Nanobody substitutions against a DUF4760 domain-containing protein

The nanobody covers a patch of a DUF4760 domain-containing protein from Pseudomonadota, formed by two helical stretches and the loops that follow them. The surface mixes hydrophobic side chains with acidic, basic and amide groups. All structures and binding effects described here come from computation, with no measurement behind them.

Target sequence: MGTLIEFNQAYGFWVQTGAIIISIAVTGYFAQKAIVKNGKSAKDTLEHNHLMIRKRATIDILIQENQDKELVEAKRIVMALPGEASFIKYLEPNLCDDDNSKKEKECIRILLNRYEFVALGIKNGAFEEEIYKRLKYSDTMDIWAKAKPMIMELRRQKKRQTYYQEFEWLANRWEKNELTTNQPN

Starting nanobody sequence: QVQLQESGGGLVQAGGSLRLSCAASGSISNLGGPGWYRQAPGKEREFVATIFVSGYTYYADSVKGRFTISRDNAKNTVYLQMNSLKPEDTAVYYCAVTVDLDPSSDDYITYWGQGTQVTVSS

Residues are numbered sequentially along each chain, without an antibody numbering scheme. At the outset, the nanobody's CDR2 lies across both helices, while its framework and CDR3 meet the target loop from E92 to L95. Each candidate carries one substitution in the nanobody and is compared with the parent, the best design up to that point.

G33->N, in CDR1, is predicted to bind about as well as the parent. The glycine only grazes target E92, and the asparagine brushes L91, E92, E153 and Q157 without engaging them firmly. Nanobody T98 gains a hydrogen bond to E92, to no evident benefit, and G33 stays.

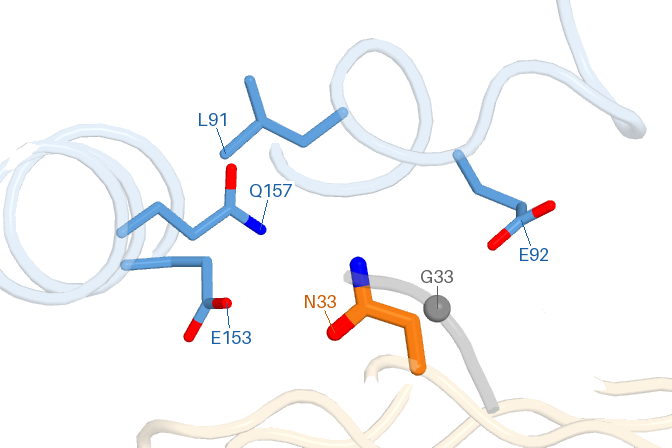
G33->N near target L91, E92, E153 and Q157, with the old side chain in gray, the new one in orange and the target's residues in blue. Each close-up shows one of several predicted models, with close polar atoms joined by dashes; the description keeps to bonds found in a majority of the models.

V53->H, in CDR2, also leaves predicted binding about the same. Both side chains rest against target R156, but with histidine, nanobody positions 53 and 54 lose their hydrogen bonds to E153. New bonds from nanobody T98 to target E92 and from the S105 backbone to target K158 may compensate. The parent is unchanged.

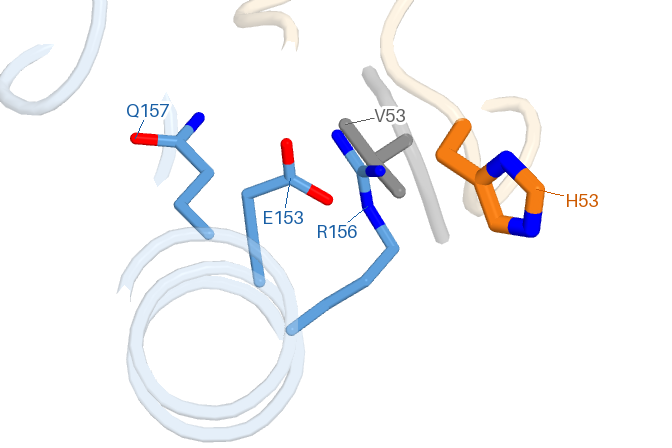
V53->H beside target E153, R156 and Q157.

With F52->I, in CDR2, the candidate is predicted to bind far worse. The phenylalanine lies against target I88, L91, E92 and E153, bridging the two helices. The isoleucine variant cannot be placed reliably on the target, so its contacts are unknown. A shorter, branched side chain probably cannot span what the flat ring covers, and F52 is retained.

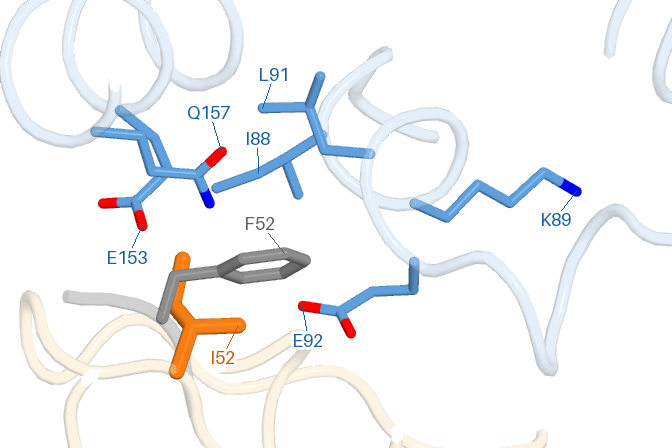
F52->I among target I88, K89, L91, E92, E153 and Q157.

T98->V, in CDR3, makes little difference to predicted binding. The threonine hydrogen-bonds to target N94, whereas valine, similar in shape but without the hydroxyl, leans on P93. A small nonpolar contact seems able to stand in for the bond. The parent keeps threonine.

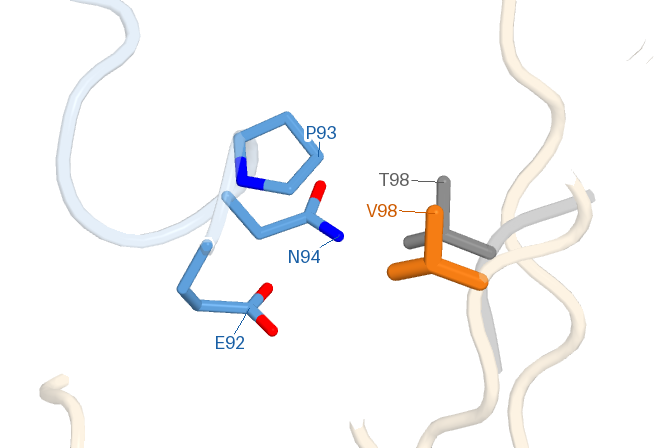
T98->V beside target E92, P93 and N94.

T98->M is predicted to bind worse. Methionine likewise gives up the bond to target N94 and lies against E92 and P93, while the nanobody's S105 backbone gains a bond to K158. Since valine loses the N94 bond harmlessly, the likelier problem is a long side chain crowding the target loop. This substitution is dropped.

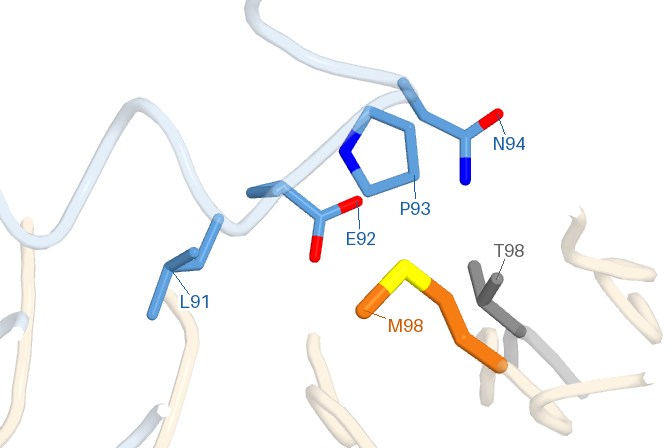
T98->M beside target L91, E92, P93 and N94.

For G32->N, in CDR1, the prediction is better binding. Glycine makes only glancing contact with target Q157, while asparagine rests against it and hydrogen-bonds to R156. A small polar side chain suits these exposed polar residues and appears to extend the interface along their helix. This candidate becomes the parent.

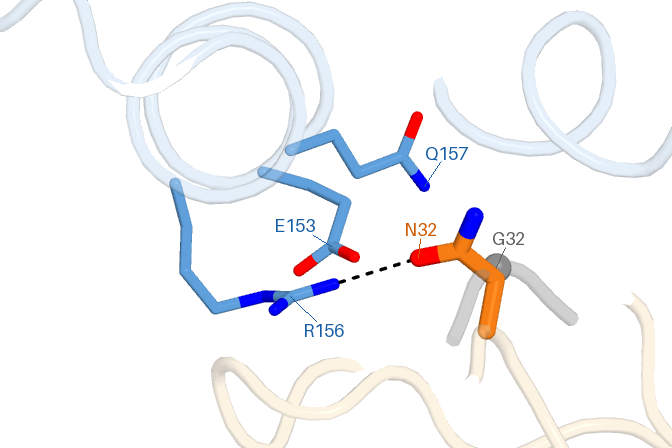
G32->N next to target E153, R156 and Q157.

S54->W, in CDR2, is predicted to bind far worse. Serine hydrogen-bonds to target E153 through both its backbone and its side chain. Tryptophan loses both bonds, instead lying against M152 and E153 and bonding to the M152 backbone. Nanobody P103 gains contact with target K158, but F52 loses touch with L91, suggesting that the bulky ring displaces CDR2. It is not carried forward.

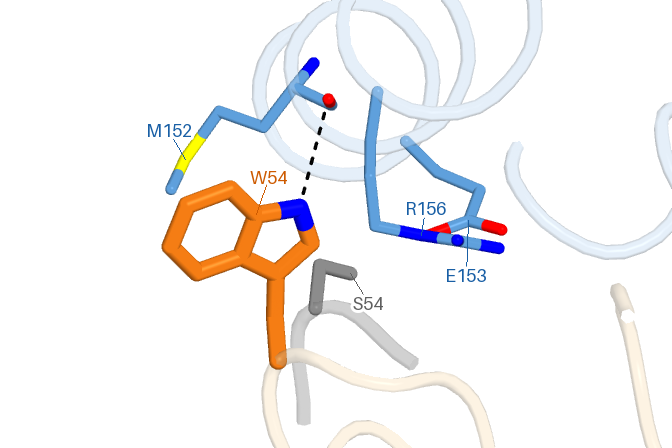
S54->W against target M152, E153 and R156.

S54->L is predicted to bind better. Leucine gives up the hydroxyl's bond to target E153 but keeps the backbone bond, and it settles against M152, E153 and R156. The backbone of nanobody L31 also gains a bond to R156. The site seems to welcome a medium-sized hydrophobic group, which can cover the methionine and the nonpolar stems of the charged residues without tryptophan's bulk. The parent is now G32->N/S54->L.

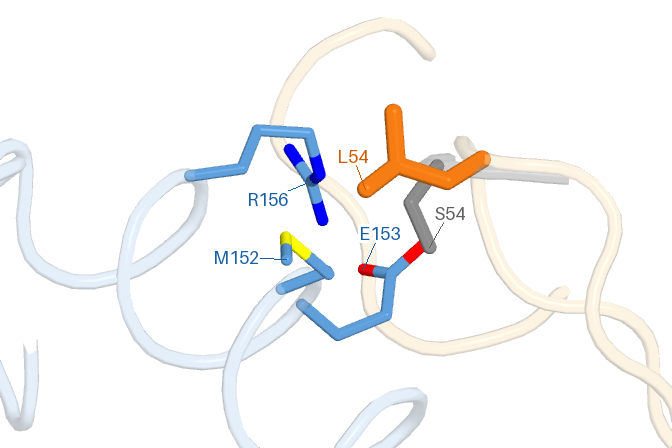
S54->L against target M152, E153 and R156.

S104->D, in CDR3, brings no real change in predicted binding. Serine has no lasting contact with the target, and aspartate forms a salt bridge with its R160. An ion pair at the rim of an interface often gains little because it competes with water, which may be the case here. S104 remains.

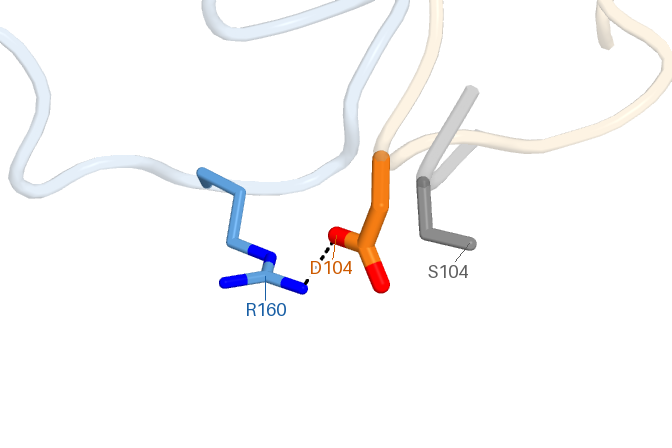
S104->D near target R160.

The candidate with D100->R, also in CDR3, is predicted to bind much like the parent. Aspartate forms a salt bridge with target K158, whereas arginine puts a like charge against that lysine and hydrogen-bonds to Q157. Nanobody P103 also comes to touch target K159. Tolerance of a charge reversal suggests that this salt bridge matters little, or that the new contacts offset its loss. The parent stands.

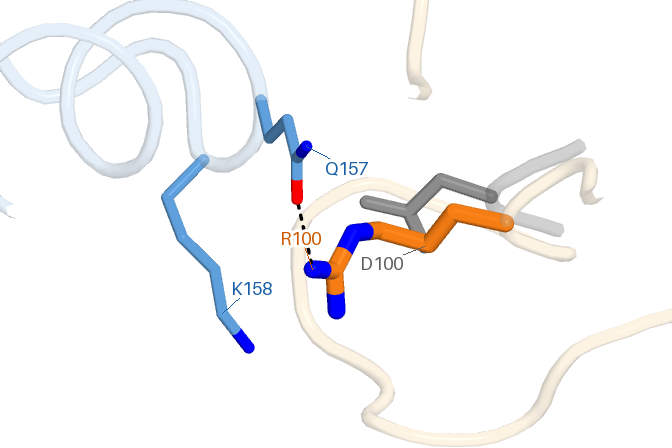
D100->R beside target Q157 and K158.

P34->M, in CDR1, is predicted to bind better, although neither residue makes steady contact with the target. The changes lie elsewhere: the nanobody's N32 backbone bonds to target R156, Y37 to the L95 backbone and T50 to E92, while D100 loses its salt bridge with K158. Replacing the rigid proline may let the nanobody seat itself differently, but the contacts do not establish a cause. M34 joins N32 and L54 in the parent.

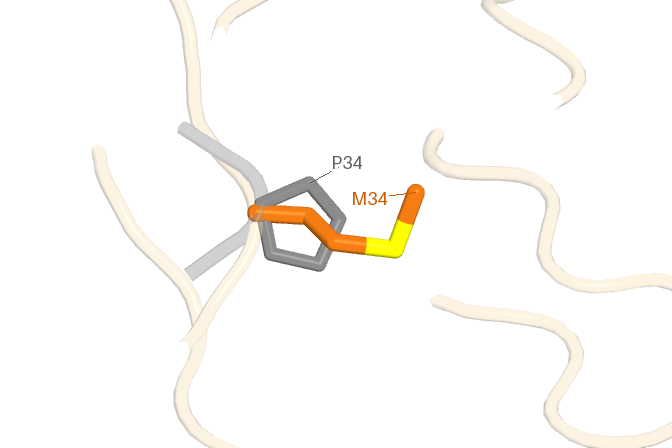
P34->M, with no target residue close enough to be drawn.

D100->H leaves predicted binding essentially level. In this parent the aspartate only skims target Q157, while histidine lies against it and forms a hydrogen bond. Nanobody N32 also gains a bond to Q157 but loses its backbone bond to R156, and F52 and P103 lose contact with target E92 and K158, respectively. The gains and losses seem to cancel, and D100 stays.

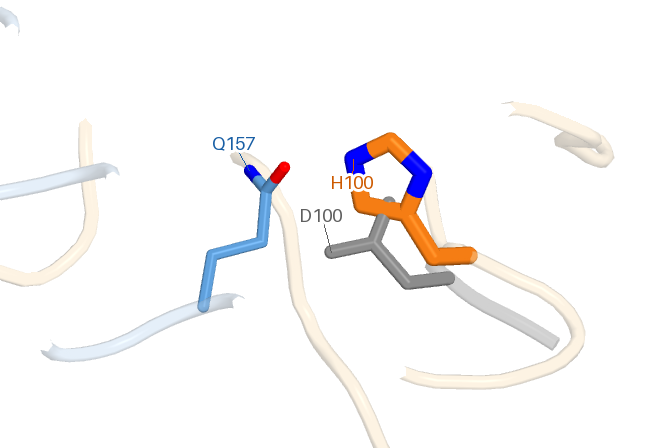
D100->H beside target Q157.

G33->N, made on the current parent, is again predicted to bind about equally well. Where glycine has no steady contact, asparagine now hydrogen-bonds to target E92, and nanobody N32 adds a bond to Q157. However, nanobody T50 loses its own bond to E92, and Y37 and W112 no longer rest against target N94. This looks like an exchange of partners without net gain, so glycine is kept.

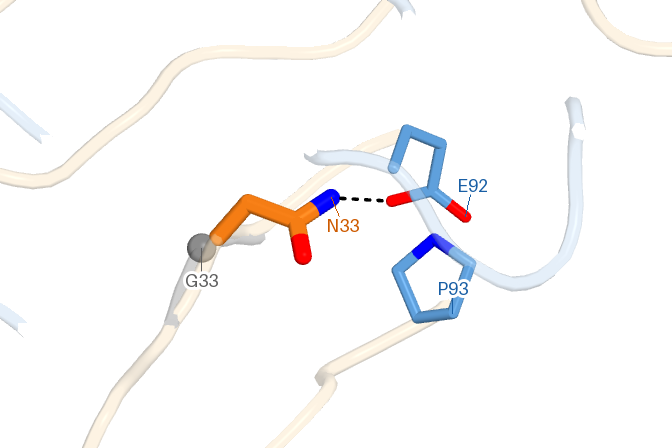
G33->N near target E92 and P93.

With D106->Q, in CDR3, predicted binding is far worse. The aspartate forms a salt bridge with target K158, which the neutral glutamine merely touches. Elsewhere, nanobody N32 loses a bond to the target's L91 backbone, T98 loses its bond to N94, and Y58 loses contact with I88. Such scattered losses suggest that this charge pair helps position the whole nanobody, and D106 is retained.

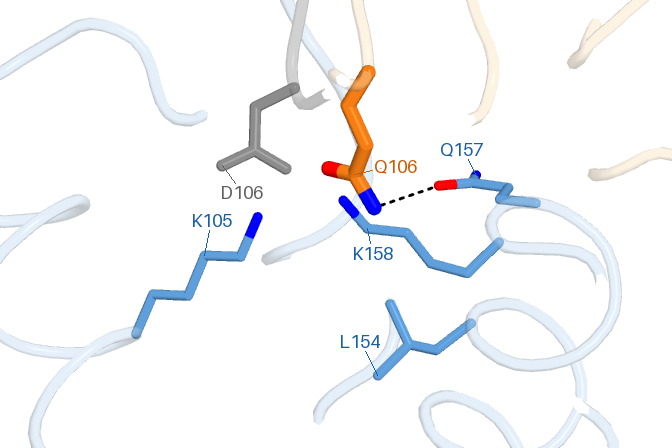
D106->Q among target K105, L154, Q157 and K158.

F52->I, made on the current parent, is once more predicted to bind far worse. The phenylalanine still contacts target I88, L91, E92 and E153, and the isoleucine variant again has no dependable bound arrangement. The accumulated substitutions apparently cannot make up for the missing ring, so F52 stays.

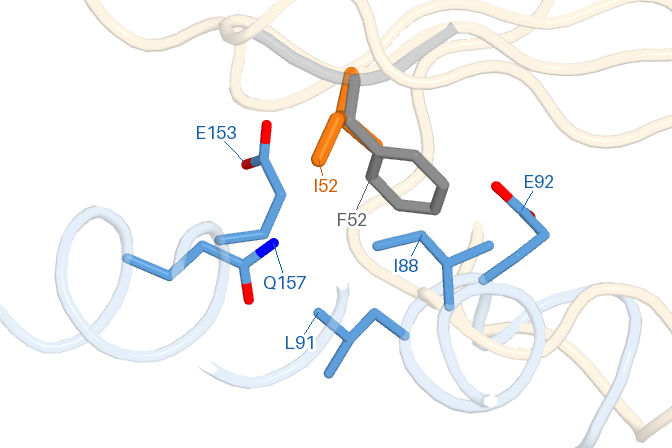
F52->I, with the variant laid onto the parent's pose, among target I88, L91, E92, E153 and Q157.

The best design overall is G32->N/P34->M/S54->L. It is predicted to bind far better than the starting nanobody, and its interface is modelled with confidence.

Final nanobody sequence: QVQLQESGGGLVQAGGSLRLSCAASGSISNLNGMGWYRQAPGKEREFVATIFVLGYTYYADSVKGRFTISRDNAKNTVYLQMNSLKPEDTAVYYCAVTVDLDPSSDDYITYWGQGTQVTVSS

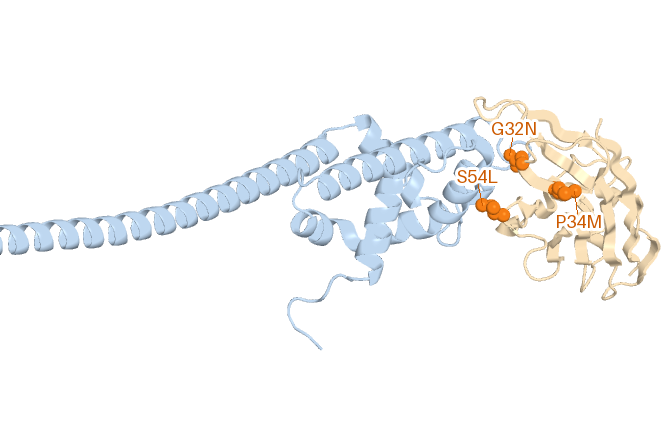
The whole final complex, with the target in pale blue, the nanobody in pale orange and the side chains that differ from the start as orange spheres.

Against this target, the predictions favor an aromatic ring at nanobody position 52, spanning target I88, L91, E92 and E153, and an acidic side chain at 106, paired with target K158. They also favor a medium-sized hydrophobic residue at 54 against target M152, E153 and R156, asparagine at 32 within hydrogen-bonding reach of target L91 and R156, and methionine over proline at 34, probably for an indirect reason. Position 98 suits a compact side chain, threonine or valine, beside target P93 and N94. The nanobody's Y37, F47, Y56, Y58, Y108, T110 and W112 supply much of the remaining contact, though none is tested by substitution.

The predictions argue against isoleucine at 52, tryptophan at 54, methionine at 98 and neutral glutamine at 106. The substitutions tried at 33, 53, 100 and 104 bring no predicted gain, so an added hydrogen bond or salt bridge is best judged alongside what the rest of the interface gives up.